# Side-chain chemistry at an antibody interface with a DUF6487 protein

The site considered here, on a DUF6487 domain-containing protein from Bacillota, sets a short, partly hydrophobic helical stretch among polar and charged loops. An antibody Fv must cover the nonpolar side chains while compensating nearby polar groups for the water they lose.

Target sequence: MKCPECGKECRKGFIEAKDSGSITQLFTSVIWYPEDEKDKMIRKNTVHLSLHGEGYYCDECMKVIGVFAEK

Starting Fv: VH: QVQLVESGPEMRKPGESLKISCKTSGYTSDDNFIAWVRQLPGKGLQWMGIIYLFDSETRYHPSVQGHVTMSTDSSLTTAYLQWSSLKASDTGIYYCARLEEEFRGADVFDSWGQGTLVTVSS VL: DIQLTQSPDSLAVSLGERATINCKSSQSLFDSKRGQNLLAWYQHKSGQPPKLLFFWASYRASGVSDRFSGSGSGTDFTLTIDNLQAEDVALYYCQHTAQLPVNFGQGTKLEIK

Structure prediction before any mutation:
Amino acid sequence: MKCPECGKECRKGFIEAKDSGSITQLFTSVIWYPEDEKDKMIRKNTVHLSLHGEGYYCDECMKVIGVFAEK
Amino acid sequence: QVQLVESGPEMRKPGESLKISCKTSGYTSDDNFIAWVRQLPGKGLQWMGIIYLFDSETRYHPSVQGHVTMSTDSSLTTAYLQWSSLKASDTGIYYCARLEEEFRGADVFDSWGQGTLVTVSS
Amino acid sequence: DIQLTQSPDSLAVSLGERATINCKSSQSLFDSKRGQNLLAWYQHKSGQPPKLLFFWASYRASGVSDRFSGSGSGTDFTLTIDNLQAEDVALYYCQHTAQLPVNFGQGTKLEIK
Repeated sequence: MKCPECGKECRKGFIEAKDSGSITQLFTSVIWYPEDEKDKMIRKNTVHLSLHGEGYYCDECMKVIGVFAEK
Repeated sequence: QVQLVESGPEMRKPGESLKISCKTSGYTSDDNFIAWVRQLPGKGLQWMGIIYLFDSETRYHPSVQGHVTMSTDSSLTTAYLQWSSLKASDTGIYYCARLEEEFRGADVFDSWGQGTLVTVSS
Repeated sequence: DIQLTQSPDSLAVSLGERATINCKSSQSLFDSKRGQNLLAWYQHKSGQPPKLLFFWASYRASGVSDRFSGSGSGTDFTLTIDNLQAEDVALYYCQHTAQLPVNFGQGTKLEIK
């Protein structure tokens, strides 16, 4: 997939909200990691997402698309 | 295997500053939570606070709020506990601990440092 | 704030017998969102760091002997040690994780009778 801002090819990966409890939920973290680190015990290339930005809802797919900066 | 190694014993006088450390190694990531727990003489365990190493966000127990500061280094592998002005009542053993990763939703800590003895006396 | 009161403050139990330690919370620790009681147990032996025994009241932590069991719900919780061994001599603490501030119980000293 190409970056909509610069046209460069993006690396595929996964977005994940980390599990949390009543205390750690105060520190909620959402990350992206490259596809080749999906099953690793230790990930070296995680990106923490800033969840502030524009989002677009597709009524046909019932999906939200957004572009989020690295924190 | 996660390991937490704390800095060595410290002796200070009241009013002096101190910074102790807790270095994590093994299966660590920038997504670590470190808690500090102390045992004062003749007392039980006391939870002091927690730091999220990634962004240095902290929460303190009210009994130590404003008296201690928790921080991390630029590599996000070392947690610090520091006092700008120690009191004799700070004498005790200080443990760091890392959040249990398999059951993160339990908010419990399974990997502990060996403890740092802090002695504050005239 | 949630307070935890352990009983007894100390107990002595003969080798091979059962030790029972109770923890009472000032508020319910049941979390309906997670379906769990937010209570943990720790063992603290002299000269060693604390060791996690149980979380969510009854879930055994890795490396904890089957002689130990955790039970209870709401405000009343129990740590039971069957077939007591010499290495079980320690302080035992309950801890809640339901809200800030996090508190331990005052501790229970277990000795061989």

All structures are computed, and each mutation's effect is deduced from how a predictive model rates the interface, without measurement. Heavy- and light-chain residues carry the prefixes H: and L:, target residues carry none, and numbering is sequential along each chain. Each round mutates the parent sequence, the best design so far, which only a better predicted binder replaces.

## The helix and its flanking loops

Round 1 combines H:F54E with H:D107I. H:Phe54 rests against His48 and Lys71, while H:Asp107 hydrogen-bonds to the backbone of Ser22, Ile23 and Thr24. Predicted affinity is lower, and no reliable pose emerges. The aspartate probably caps the start of the helix, which isoleucine cannot do.

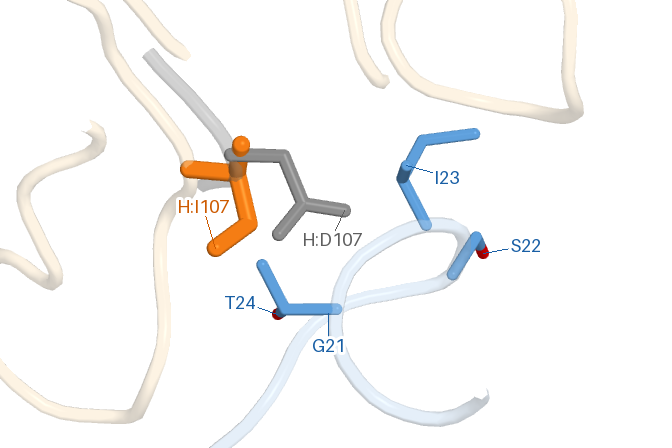
H:D107I overlaid on the parent pose near Gly21 to Thr24, with the old side chain gray, the new one orange and target residues blue. These views use one predicted model apiece and draw its polar contacts as dashes; a bond that most other predictions lack is treated as absent in the text.

Round 2 tries H:F54Y, H:R104Y and L:R34S. H:Arg104 bonds to the Asp19 backbone, close to the like-charged Lys18; L:Arg34 bonds to Gln25 and the backbone of Ser20 and Gly21. The variant is a poorer predicted binder, with uncertain placement. Losing the arginines' hydrogen bonds may outweigh any relief of repulsion.

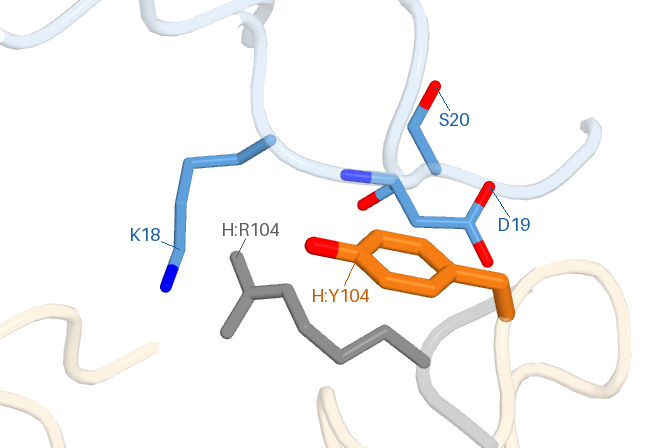
H:R104Y overlaid on the parent pose beside Lys18, Asp19 and Ser20.

In round 3, H:F54Y accompanies H:T58A, at a residue grazing Phe27, and H:D107E, which lengthens the acid facing the helix. Predicted affinity is lower. The charge is conserved, and without a dependable pose the cause remains unclear.

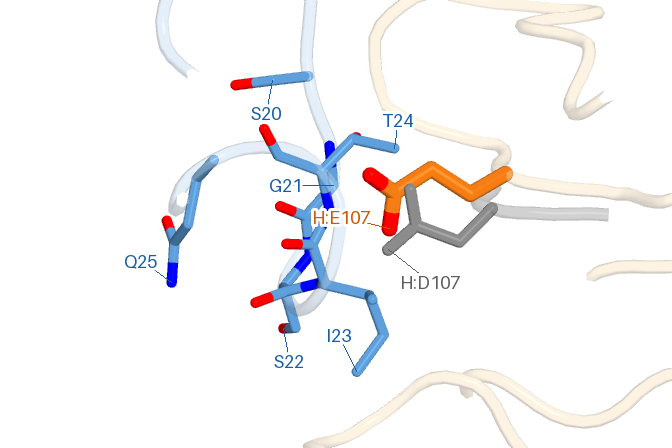
H:D107E superimposed on the parent complex, with Ser20 to Gln25.

Round 4 introduces H:F33D, H:Y52W and H:D107N. H:Phe33 covers Thr24 and Phe27, and H:Tyr52 touches Phe27 and hydrogen-bonds to Ser29. The result is a poorer predicted binder whose contacts cannot be assigned. Burying a charge beside Phe27 could be costly, as could the bulkier ring or the neutralized cap.

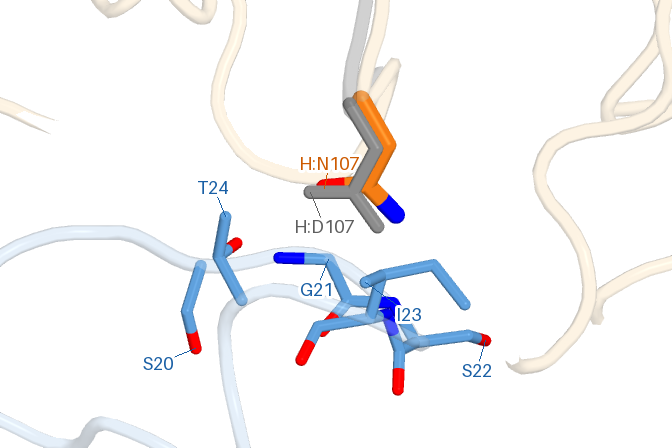
H:D107N overlaid on the parent pose near Ser20 to Thr24.

Round 5 joins H:S56G, at a position without stable target contact, to H:R104L and H:D107E, at the residues holding Asp19 and the helix. Predicted affinity is lower and the pose unresolved. Leucine's inability to reproduce the arginine's hydrogen bond is one possible cause.

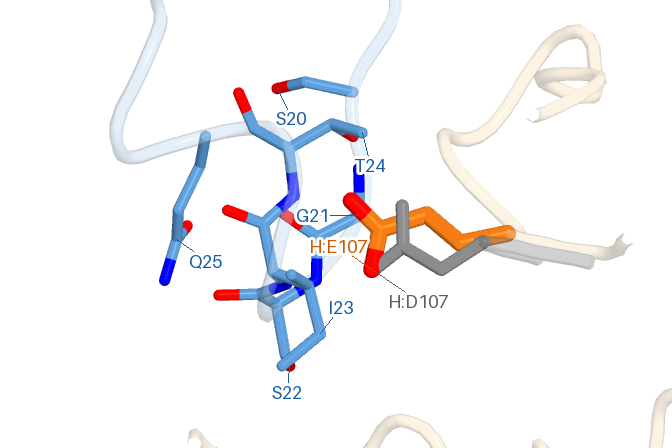
H:D107E placed on the parent pose alongside Ser20 to Gln25.

## Phe27 and the polar rim

Round 6 makes H:D30Y, where the aspartate hydrogen-bonds to His48, together with H:F33N and H:Y52I, where both rings meet Phe27. This is a poorer predicted binder, lacking a trustworthy pose. A polar amide and a branched aliphatic group may enclose Phe27 less well.

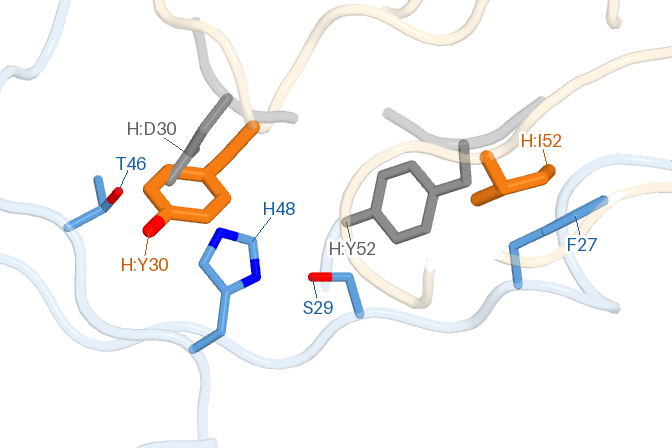
H:Y52I and H:D30Y overlaid on the parent pose, with Phe27, Ser29, Thr46 and His48.

Round 7 groups H:F54Y, H:E57T and H:R104N, altering contacts with His48, Phe27 and Asp19 respectively. Predicted affinity is lower, and the geometry is uncertain. Threonine and asparagine may be too short to reach their predecessors' partners.

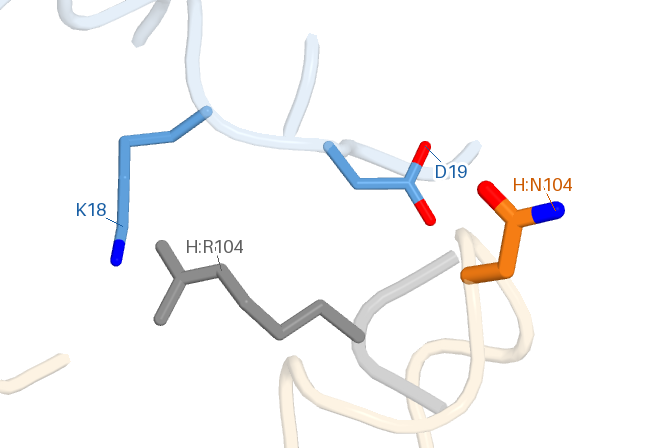
H:R104N superimposed on the parent complex beside Lys18 and Asp19.

Round 8 changes only two rings that flank Phe27, through H:F33A and H:Y52D. The pair yields a poorer predicted binder with no settled pose. Loss of hydrophobic cover is the likely reason, although the two contributions cannot be separated.

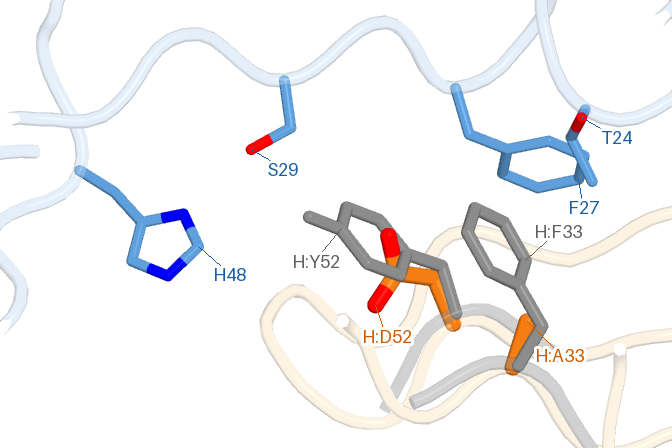
H:Y52D and H:F33A overlaid on the parent pose, with Thr24, Phe27, Ser29 and His48.

In round 9, H:E57S shortens a side chain lying against Phe27, and L:R34I replaces the arginine bonded to Ser20, Gly21 and Gln25. Predicted affinity is lower. No new contacts can be trusted, but serine offers less packing surface and isoleucine no side-chain donor, either of which might matter.

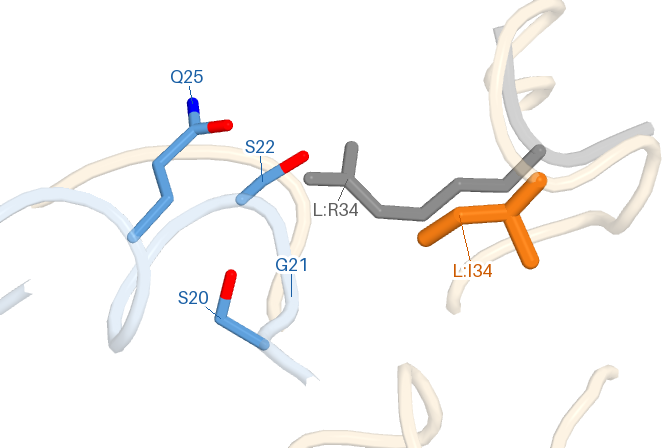
L:R34I placed on the parent pose near Ser20, Gly21, Ser22 and Gln25.

Round 10 pairs H:D107L, at the helix cap, with L:T97N, at a residue that only brushes Ser22 and Ile23. The variant is a poorer predicted binder and cannot be placed reliably. As with isoleucine, leucine would presumably leave the helix's backbone amides without an acceptor.

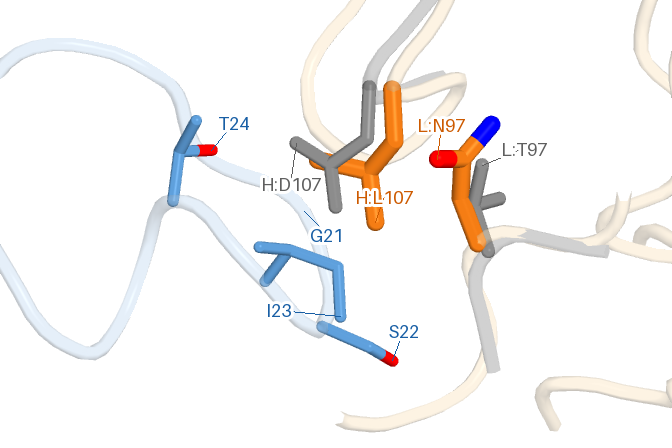
H:D107L and L:T97N overlaid on the parent pose beside Gly21 to Thr24.

Round 11 applies H:F54L and L:R34L to the ring beside His48 and the arginine beside Gly21. Predicted affinity is lower, with no clear binding mode. Leucine supplies neither a flat face nor side-chain hydrogen bonds, so hydrophobicity alone seems insufficient at one or both sites.

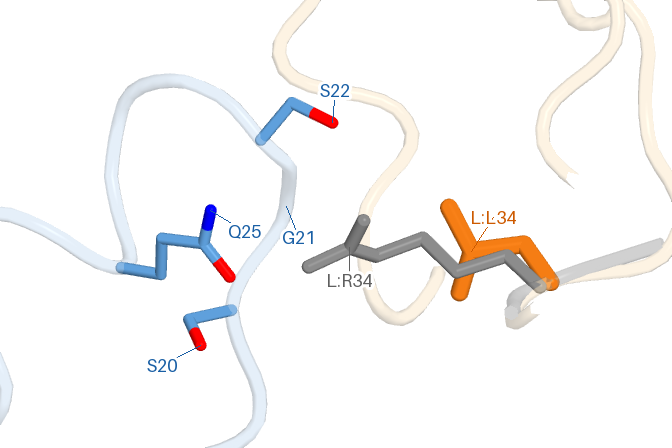
L:R34L superimposed on the parent complex, with Ser20, Gly21, Ser22 and Gln25.

## The surface around His48 and Lys71

Round 12 comprises H:Y52F, H:D55N and L:L100F. H:Tyr52 bonds to Ser29, H:Asp55 scarcely reaches Lys71, and L:Leu100 sits against Ile23 and Leu26. The design is a poorer predicted binder, and its contacts are indeterminate. A larger ring may crowd the helix, or the lost charge near Lys71 may matter.

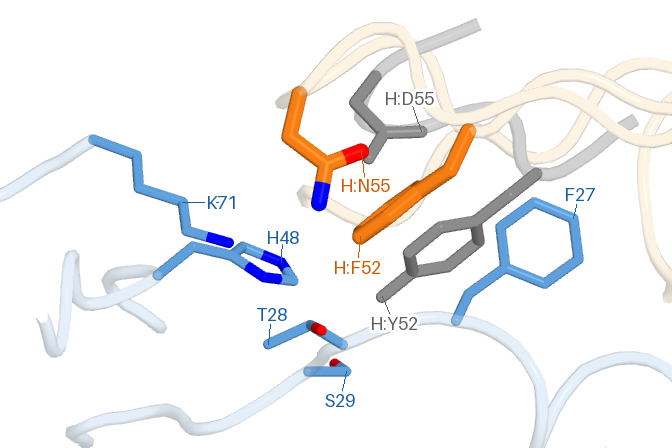
H:Y52F and H:D55N with Phe27, Thr28, Ser29, His48 and Lys71.

Round 13 combines H:F33L and H:Y52F, at the rings touching Phe27, with H:F54Y, at the ring touching His48 and Lys71. Predicted affinity is far higher, and this variant becomes the parent sequence.

H:Leu33 preserves the contacts with Thr24 and Phe27, while H:Phe52 gives up Ser29 and lies against Phe27, Thr28 and His48. H:Tyr54 extends its packing to Val47 and Glu70 and hydrogen-bonds to Glu70 and the His48 backbone. Elsewhere, the first heavy-chain loop gains bonds to Lys44 and Asn45, and L:Arg34 loses those to Gly21 and Gln25. The new hydroxyl plausibly anchors the ring while Phe27 stays covered. However, H:F54Y and H:Y52F each occur in poorer variants, so the credit belongs to the combination.

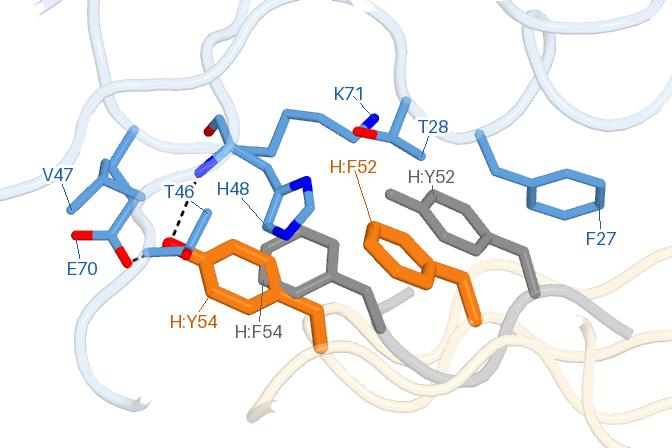
H:F54Y and H:Y52F with Phe27, Thr28, Val47, His48, Glu70 and Lys71.

Round 14 adds H:S29G and H:D30N. H:Ser29 skims Ile42 and Arg43, while H:Asp30 contacts Lys44 and bonds to the backbone of Arg43, Asn45 and Thr46. The result is a better predicted binder, and both mutations are carried forward.

H:Gly29 remains peripheral, whereas H:Asn30 keeps the Thr46 backbone bond and adds one to His48. An amide both donates and accepts hydrogen bonds, which may suit this pair of partners, and glycine may let the loop adjust. Farther away, H:Glu101 trades a Lys18 salt bridge for a bond to the Gly21 backbone, H:Leu99 shifts from Thr24 to Ile23, and L:Leu100 reaches Phe27.

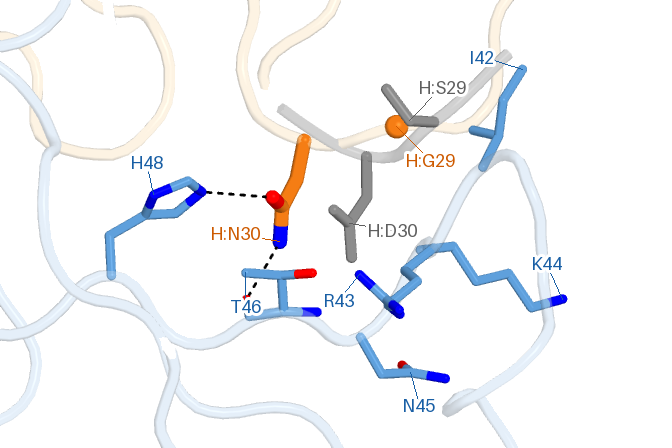
H:D30N and H:S29G beside Ile42 to Thr46 and His48.

Round 15 tests H:L33V, H:F52S and H:E57F. All three parent residues touch Phe27; H:Phe52 also meets Thr28, His48 and Lys71, and H:Glu57 forms a salt bridge with Lys71. Predicted affinity is far lower, with no credible pose. Shrinking two side chains probably opens a gap around Phe27, while the new phenylalanine cannot replace the ion pair.

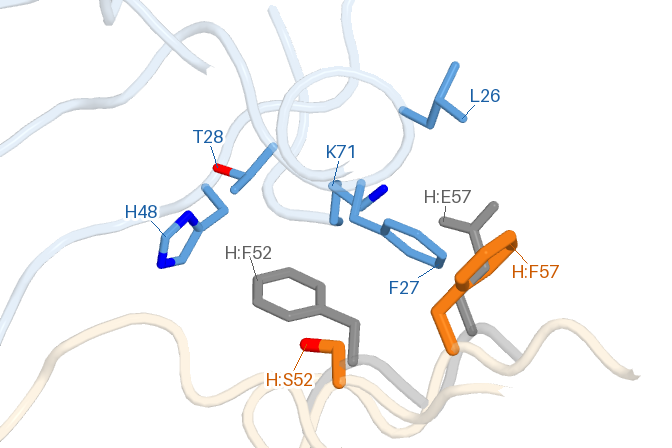
H:F52S and H:E57F overlaid on the parent pose, with Leu26, Phe27, Thr28, His48 and Lys71.

## Backbone contacts along the loops and helix

Round 16 couples the reversion H:N30D with L:R34H. In the parent sequence, H:Asn30 links Thr46 and His48, and L:Arg34 bonds to Ser22 and the Ser20 backbone. The variant is a far poorer predicted binder.

H:Asp30 returns to the stretch from Arg43 to Thr46 and forfeits the His48 bond, while L:His34 engages Asp19 instead of the serines. The contacts with Gly21, Ile23 and Phe27 gained in round 14 also disappear. This reversal suggests that asparagine influences how the whole Fv sits, although the histidine may share responsibility.

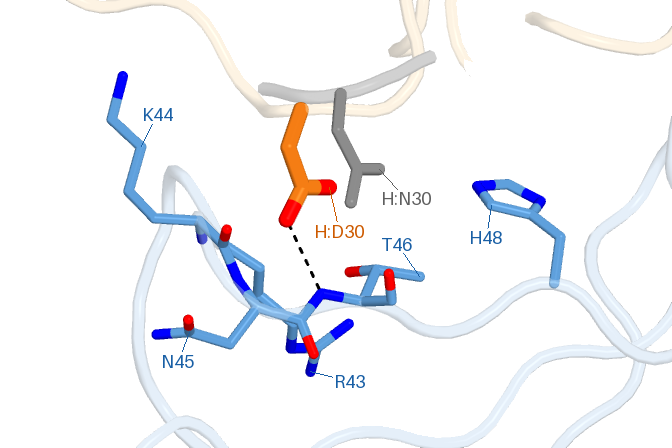
H:N30D beside Arg43 to Thr46 and His48.

Round 17 introduces H:F103Y, H:D107E and H:D110K. Of the old residues, only H:Asp107 contacts the target consistently, along Gly21 to Thr24. Predicted affinity is higher, and all three mutations are retained.

H:Glu107 reproduces the aspartate's hydrogen bonds, and the L:Thr97 backbone gains one to Ser22. Neither H:Tyr103 nor H:Lys110 makes a lasting target contact, so the contacts explain little of the gain. Glutamate evidently can cap the helix, suggesting that rounds 3 and 5 reflect its companion mutations or the earlier parent sequence.

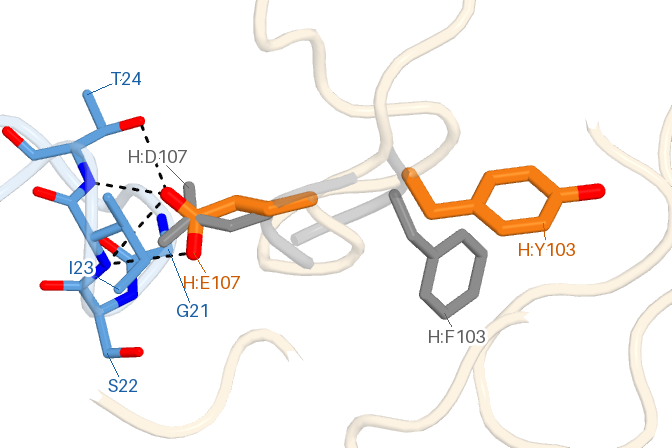
H:D107E and H:F103Y with Gly21, Ser22, Ile23 and Thr24.

## The interface as a whole

The best design comes from round 17 and is a far better predicted binder than the starting Fv, with a confidently modelled interface. It carries H:S29G, H:D30N, H:F33L, H:Y52F, H:F54Y, H:F103Y, H:D107E and H:D110K.

Final Fv: VH: QVQLVESGPEMRKPGESLKISCKTSGYTGNDNLIAWVRQLPGKGLQWMGIIFLYDSETRYHPSVQGHVTMSTDSSLTTAYLQWSSLKASDTGIYYCARLEEEYRGAEVFKSWGQGTLVTVSS VL: DIQLTQSPDSLAVSLGERATINCKSSQSLFDSKRGQNLLAWYQHKSGQPPKLLFFWASYRASGVSDRFSGSGSGTDFTLTIDNLQAEDVALYYCQHTAQLPVNFGQGTKLEIK

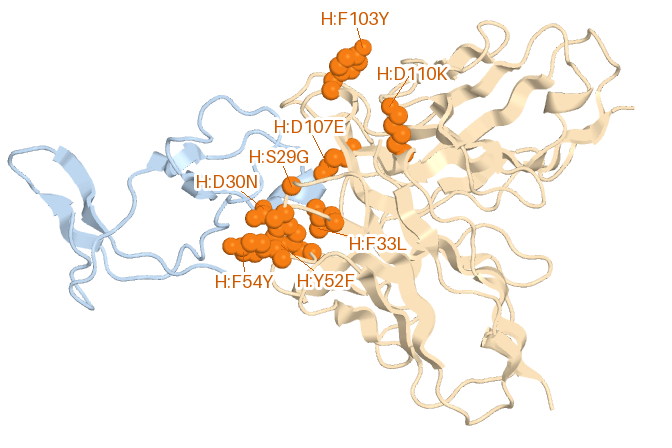
The final complex, with the target pale blue, the binder pale orange and side chains that differ from the start as orange spheres.

Because no mutation is tested alone, positional preferences remain inferences. The predictions favor nonpolar cover for Phe27 and Ile23, supplied by H:Leu33, H:Ile50, H:Phe52, H:Leu99 and L:Leu100, and a carboxylate at H:107 facing the helix backbone. Around His48 they favor hydrogen-bonding side chains, namely asparagine at H:30 and tyrosine at H:54. Complementary charges complete the rim, with H:Asp55 and H:Glu57 against Lys71, and H:Arg104, L:Lys33 and L:Arg34 against Asp19.

The predictions disfavor combinations that put small or strongly polar residues at H:33 and H:52, remove the ring at H:54, remove the acid at H:57 or H:107, or replace either H:Arg104 or L:Arg34.